# Shaping a minibinder against DarP

An arginine projects from a helix of the target, with leucine, valine and alanine side chains nearby. It offers a binder both a charged tip to pair with and a long hydrocarbon stem to lean against. The target is the dual-action ribosomal maturation protein DarP from Psychromonas, and the binder is a helical miniprotein of 73 residues. All structures and binding outcomes here are computed predictions, not experimental measurements.

Target sequence: MNKKVVEVVEDEISKSQIKRDAEALKLVGRELVALNKKQLAQIPASESLFHAISVAHKISGKHEALRRQIQYIGKVLRTEDIDVIQTALDKLNNKHQQLTHATQNLELLRDQLIELGDNKVEQLLVEYPQLDRQKLRQLVRQANKEKKLEKPAKAAKDLFTYLKPICL

Starting binder: DEEEDEEEAKERAKLIAFVAKDLIKEKGGSDPEEAEELAKAIQEKWEEYKNLYGEPYISFKDAYKKLEEELKQ

Here is the predicted structure of the unmutated complex.
Amino acid sequence: MNKKVVEVVEDEISKSQIKRDAEALKLVGRELVALNKKQLAQIPASESLFHAISVAHKISGKHEALRRQIQYIGKVLRTEDIDVIQTALDKLNNKHQQLTHATQNLELLRDQLIELGDNKVEQLLVEYPQLDRQKLRQLVRQANKEKKLEKPAKAAKDLFTYLKPICL
Amino acid sequence: DEEEDEEEAKERAKLIAFVAKDLIKEKGGSDPEEAEELAKAIQEKWEEYKNLYGEPYISFKDAYKKLEEELKQ
Repeated sequence: MNKKVVEVVEDEISKSQIKRDAEALKLVGRELVALNKKQLAQIPASESLFHAISVAHKISGKHEALRRQIQYIGKVLRTEDIDVIQTALDKLNNKHQQLTHATQNLELLRDQLIELGDNKVEQLLVEYPQLDRQKLRQLVRQANKEKKLEKPAKAAKDLFTYLKPICL
Repeated sequence: DEEEDEEEAKERAKLIAFVAKDLIKEKGGSDPEEAEELAKAIQEKWEEYKNLYGEPYISFKDAYKKLEEELKQ
């Protein structure tokens, strides 16, 4: 029996409706508490909200106190501009997902270079002429040799490191 | 600089694990061992992101959604 994977376009809960859903505000509170200082600085929140979050960080090892503090943060969020806060959280999440996808695409490009050799190297140089053709060909050929000999993939790692600042 | 970031990251990892465990219990997971496994999975995902990107953000909404699908199987 096959369970069909249904690609459901989830209804985005209106950000103004989050004010009426205490469970959703508590979830936002959990997201905020998990942020580090650099991430939290990107959140447009009141001083009272920042203070409540800082208290949660200080008591993080005291589970019952932390649970109560997260509930309190959910109450504080009722008076915040939740739409702006959610937009800032979405930006953090989107930046992270973009980096994940870009890294996966770069790994795919590395593997294609190793498998396809010079043909793929020439295609890449059209898009990124600042790459050094001879260095690229050397890394690709060595990585292919290491793969065929089932040796540690040192050249593949070096190839990824070389591509990263240019193609990522 | 990096020492402070590492200590902060360890404390945040503990906080993330607790928050995930508490969320799972609240959403109807009554098995403490299952909640612990899911909290560990979230913490491991957070560690993976930290190692790859240096910006260990987890969207609990997305992480919980993915873990919820695993629970239904």

That arginine is target R30. At the start, the binder's first helix meets it with V19, D22, L23 and E26, and the third helix adds F60. Every mutation is made in the binder and compared with the current lead, the best design up to that point.

## Trial 1

What does V19L do in the first helix? It is favored by the calculation and becomes the current lead. Valine rests against target R30 alone, whereas leucine also reaches target V33, A34 and I70. The extra carbon probably helps fill this hydrophobic patch, and the gain comes even though binder K25 now sits near the like charge of target R67.

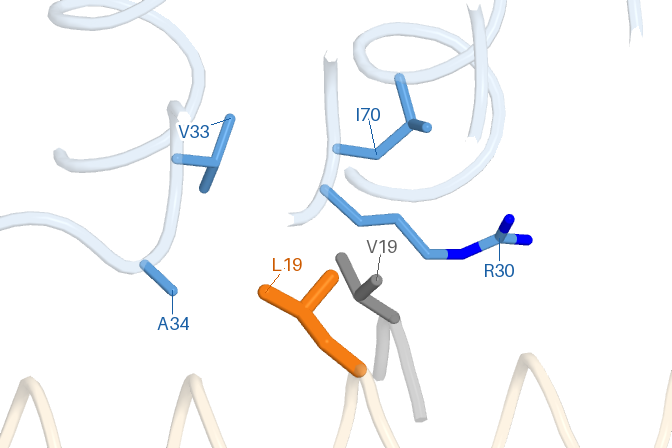
V19L, with the old side chain in gray, the new one in orange, and target R30, V33, A34 and I70 in blue. Throughout, dashed lines are the polar contacts of just the one model drawn; the text goes by what most predictions agree on, which may be fewer bonds.

## Trial 2

How does I58L, in a loop, fare? The calculation finds little difference, so I58 stays. Either isomer only grazes target H96, which suggests that moving the branch point has little to act on.

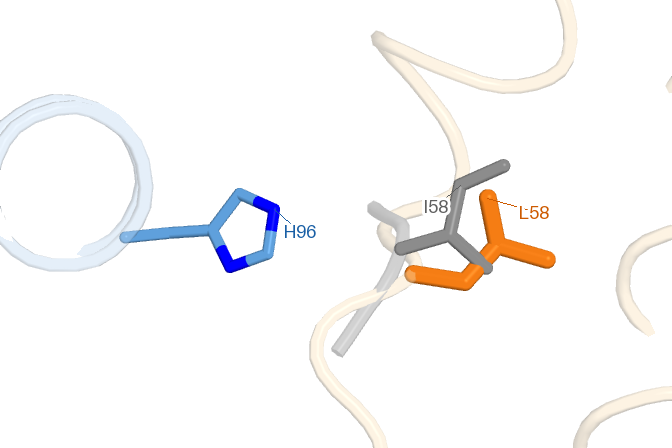
I58L beside target H96.

## Trial 3

What follows from I16V + L19N + E26N, all in the first helix? The combination is strongly disfavored and is dropped. In the current lead, I16 touches target A34, L19 fills the hydrophobic patch, and E26 forms salt bridges with target K26 and R30. The variant cannot be placed reliably on the target. A polar amide in the patch and the loss of a negative charge are both plausible causes, but the trial cannot separate the mutations.

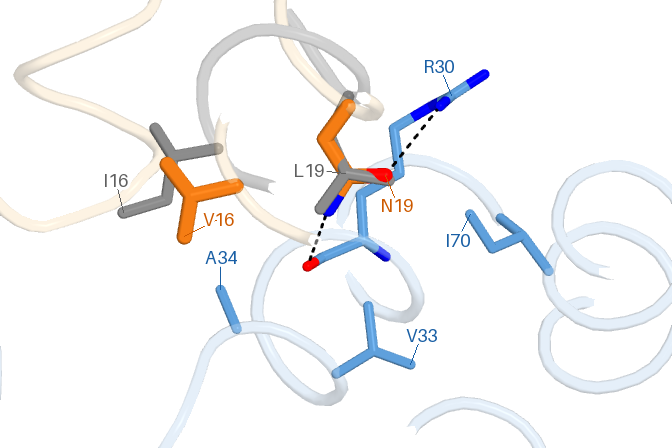
L19N and I16V with target R30, V33, A34 and I70.

## Trial 4

How does L23A + N51E + P56S compare? The calculation favors it, and all three mutations enter the current lead. In the first helix, alanine keeps leucine's contact with target R30. In the second, E51 makes a backbone hydrogen bond with target K157, where asparagine had no lasting partner. Loop position 56 has no stable contact before or after.

Elsewhere, binder Y57 gains a backbone hydrogen bond with target T100 and a contact with T103, and binder K61 forms a salt bridge with target D90. The loop region may settle differently, but no single mutation can take the credit.

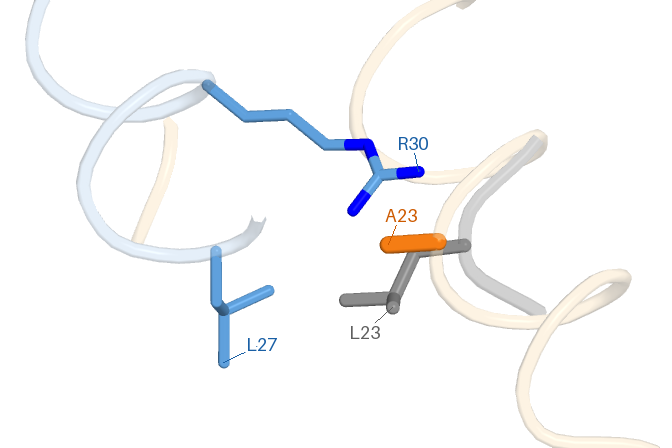
L23A with target L27 and R30.

## Trial 5

Does reversing a charge in the second helix with E37K matter? The computed result is essentially unchanged, and E37 is retained. Neither side chain engages the target. Binder F60 gains contact with target A34, while the links from binder Y57 to target T100 and from binder K61 to target D90 disappear, so those links may be worth little individually.

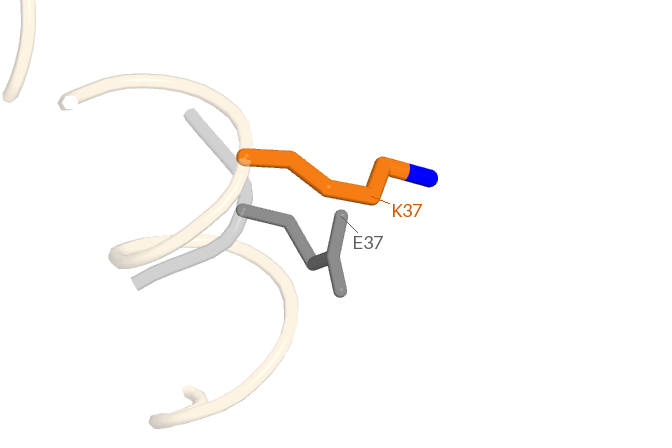
E37K, with no target residue near enough to draw.

## Trial 6

What is the effect of I16L + A23G + D62K? This set is heavily disfavored by the calculation, and the current lead stands. L16 sits more firmly against target A34 than isoleucine does, but G23 hardly reaches target R30. In the third helix, D62's hydrogen bond to target H96 gives way to a glancing contact between lysine and target Q97.

The binder also shifts, separating its L19 from target I70 and loosening the fit of its D22 against target R67. Glycine may weaken the helix, and the charge reversal may disturb the docking, though their shares are unknown.

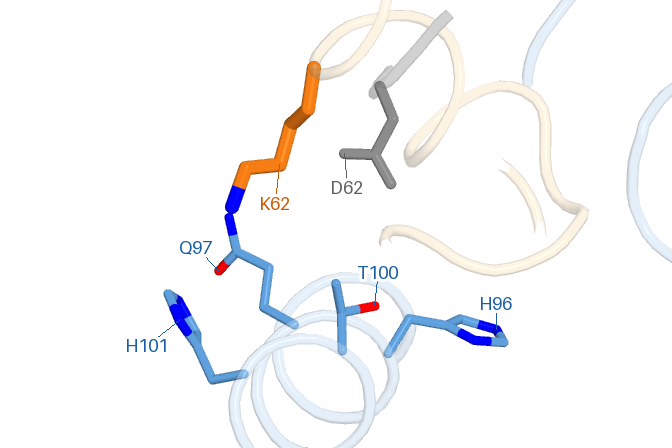
D62K with target H96, Q97, T100 and H101.

## Trial 7

What happens with R12Q in the first helix? It is disfavored, so arginine remains. Glutamine preserves the contact with target N36 and adds hydrogen bonds to target Q39 and the backbone of A34, while binder E55 loses a salt bridge with target K164. These contacts do not readily explain the result, a reminder that extra hydrogen bonds need not improve predicted binding.

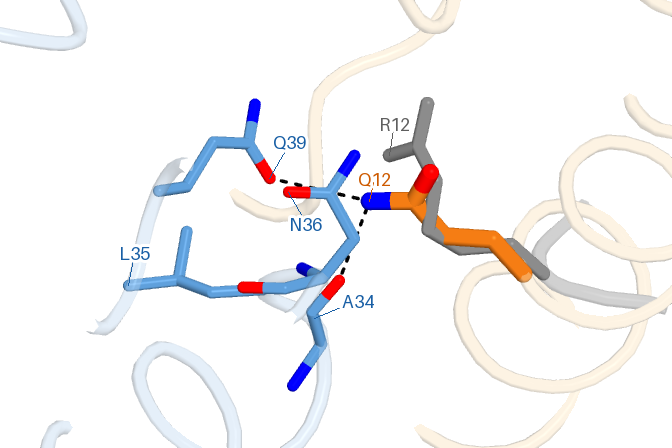
R12Q with target A34, L35, N36 and Q39.

## Trial 8

How does an aromatic ring fare in the first helix, as L19F? The calculation strongly disfavors it, and leucine is kept. Phenylalanine still meets target R30 and V33 but loses A34 and I70. The binder moves, and its D22 no longer lies snugly against target R67. Since leucine also outperforms valine, the likely lesson is one of fit: valine underfills the patch, while a rigid ring is too bulky or the wrong shape.

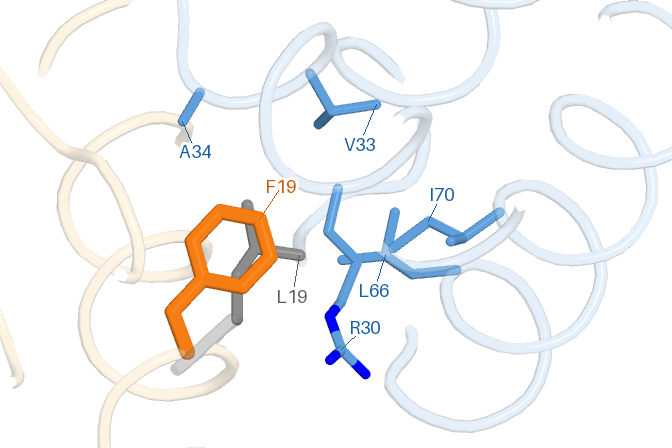
L19F with target R30, V33, A34, L66 and I70.

## Trial 9

What comes of neutralizing a loop charge with E55Q? The mutation is neither favored nor disfavored, and it is not adopted. Glutamate's salt bridge with target K164 vanishes, glutamine finds no steady partner, and binder F60 picks up target A34. The bridge appears dispensable, as ion pairs exposed to water often are.

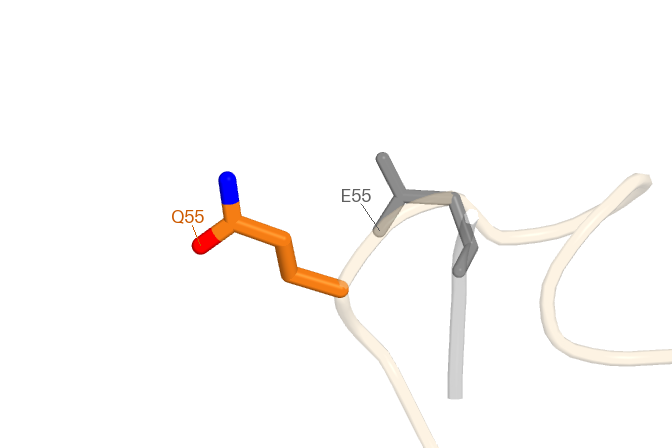
E55Q, with the old binder laid onto the new pose and no target residue close enough to show.

## Trial 10

And what of neutralizing a first-helix charge with D22Q? This is disfavored by the calculation, so D22 stays. Aspartate forms salt bridges with target R30 and R67. Glutamine hydrogen-bonds to R30 and still lies against R67, but cannot offset the charge of either. Binder E26 also ends up near the like-charged target E23. The arginine pair seems to call for a negative partner.

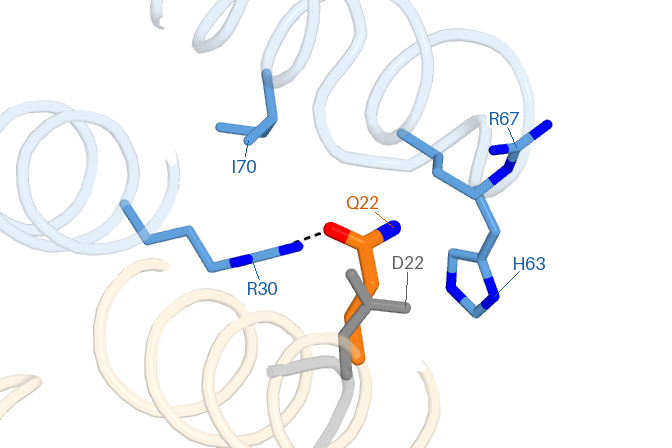
D22Q with target R30, H63, R67 and I70.

## Trial 11

Where does I16V + L19P + Y53R leave the design? It is disfavored by a wide margin and discarded. In the current lead, I16 brushes target A34, L19 occupies the hydrophobic patch, and Y53 in the second helix leans on target R110 and F160. No dependable bound arrangement emerges for the variant. Proline is a reasonable suspect, because it lacks the backbone NH that a helix needs, but the other mutations may contribute.

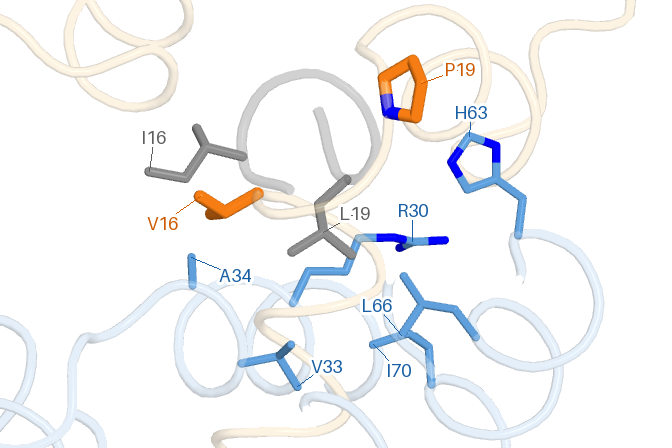
L19P and I16V laid onto the earlier design's pose, with target R30, V33, A34, H63, L66 and I70.

## Trial 12

How does the first helix respond to D22K? The calculation disfavors it sharply, leaving the current lead in place. Aspartate pairs with target R30 and R67, whereas the lysine variant yields no trustworthy complex. Repulsion by the arginines would fit the whole series at this position: negative is best, neutral is worse, and positive is far worse.

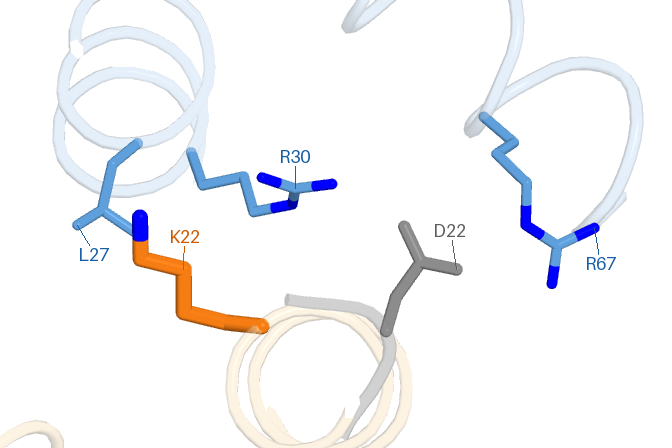
D22K laid onto the earlier design's pose, with target L27, R30 and R67.

## Trial 13

What does K61I bring to the third helix? It is disfavored, and lysine stays. Both side chains touch target E31, but isoleucine cannot form the salt bridge with target D90. Binder Y57 also loses its hold on target T100 and T103. The missing bridge is unlikely to be the whole story, since it also lapses in trial 5 at no clear cost. A flexible, charged residue may simply suit this spot better than a branched hydrophobic one.

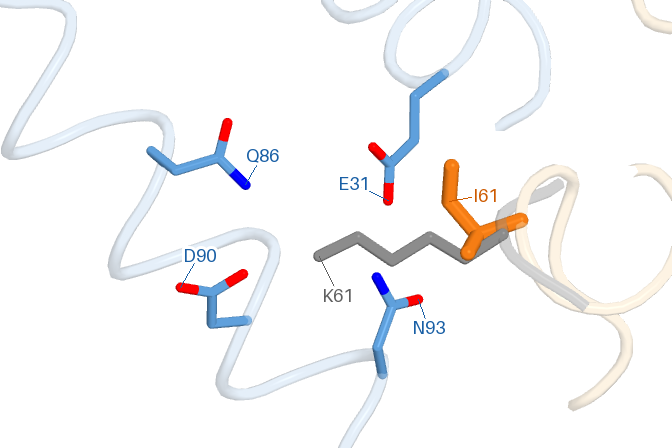
K61I with target E31, Q86, D90 and N93.

## Trial 14

Does shortening an acid in the second helix, E51D, change anything? The calculation rates it about level, so E51 is kept. Glutamate's backbone hydrogen bond with target K157 is replaced by a salt bridge to that residue and a backbone hydrogen bond with target K164. Meanwhile, binder Y57 trades target T100 and T103 for H96, and binder E55 loses its salt bridge. The gains and losses may roughly cancel.

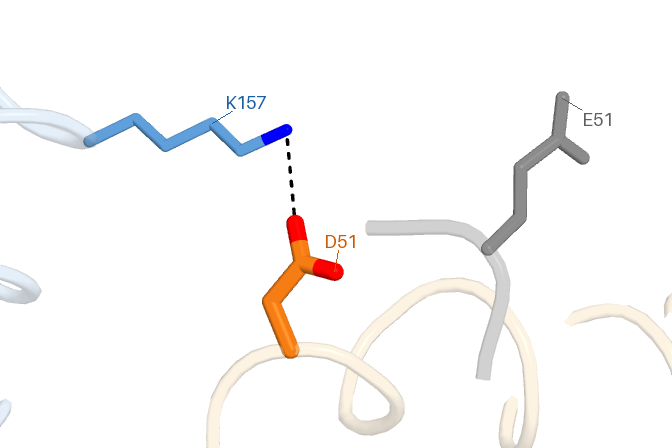
E51D near target K157, with the old binder laid onto the new pose.

## Trial 15

What results from K25I in the first helix? It is favored by the calculation and joins the current lead. Neither residue contacts the target consistently. Binder Y57 loses target T100 and T103, binder K61 loses target D90, and binder K21 comes near the like-charged target R67, so the contacts do not explain the gain. Removing a positive charge near a basic surface might help, but that is conjecture.

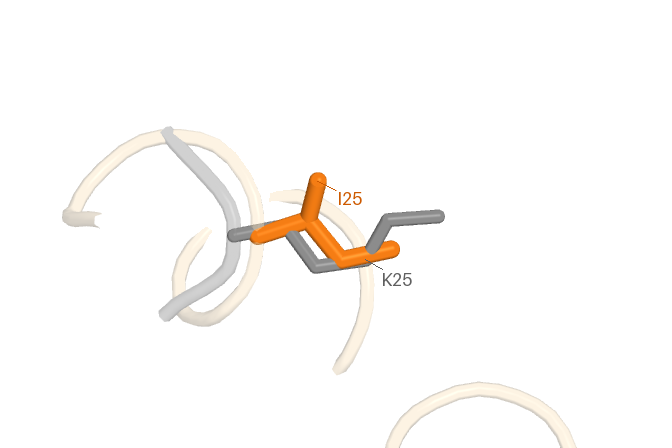
K25I, with no target residue within drawing range.

## What the target wants from a binder

The best design overall carries V19L + L23A + K25I + N51E + P56S. The calculation strongly favors it over the start and predicts its interface with confidence.

Final binder: DEEEDEEEAKERAKLIAFLAKDAIIEKGGSDPEEAEELAKAIQEKWEEYKELYGESYISFKDAYKKLEEELKQ

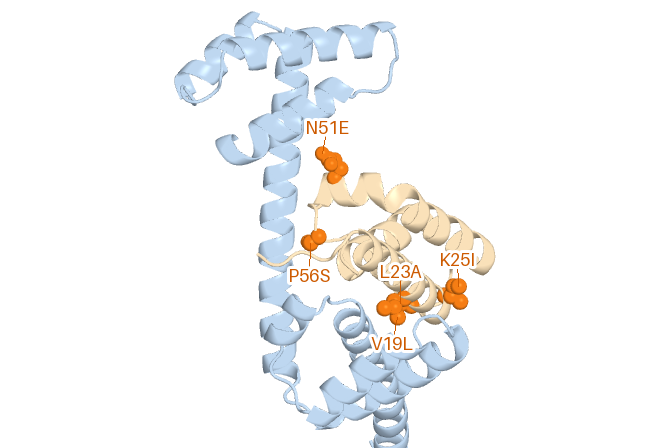
The final complex, with the target in pale blue, the binder in pale orange, and side chains that differ from the start as orange spheres.

The predictions favor a first helix that serves both the charged and the hydrophobic surfaces around target R30. Binder position 19 does best with leucine, which spans target R30, V33, A34 and I70. Position 22 does best with an acid that pairs with target R30 and R67. Arginine is preferred to glutamine at binder position 12, lysine to isoleucine at 61, and isoleucine to lysine at 25, for less certain reasons.

Other binder residues support the modelled interface but are never tested alone. E26 pairs with target K26 and R30, while I16 and A23 touch target A34 and R30, respectively. The ring of F18 covers target H63, L66 and R67, and that of F60 covers target L27, R30, E31 and A34. Binder D62 hydrogen-bonds to target H96. By contrast, the single mutations tried at binder positions 37, 51, 55 and 58 make little difference.

The predictions argue against phenylalanine at binder position 19 and a neutral or positive side chain at 22. Asparagine or proline at 19, glycine at 23 and lysine at 62 also deserve caution, although they appear only in combinations.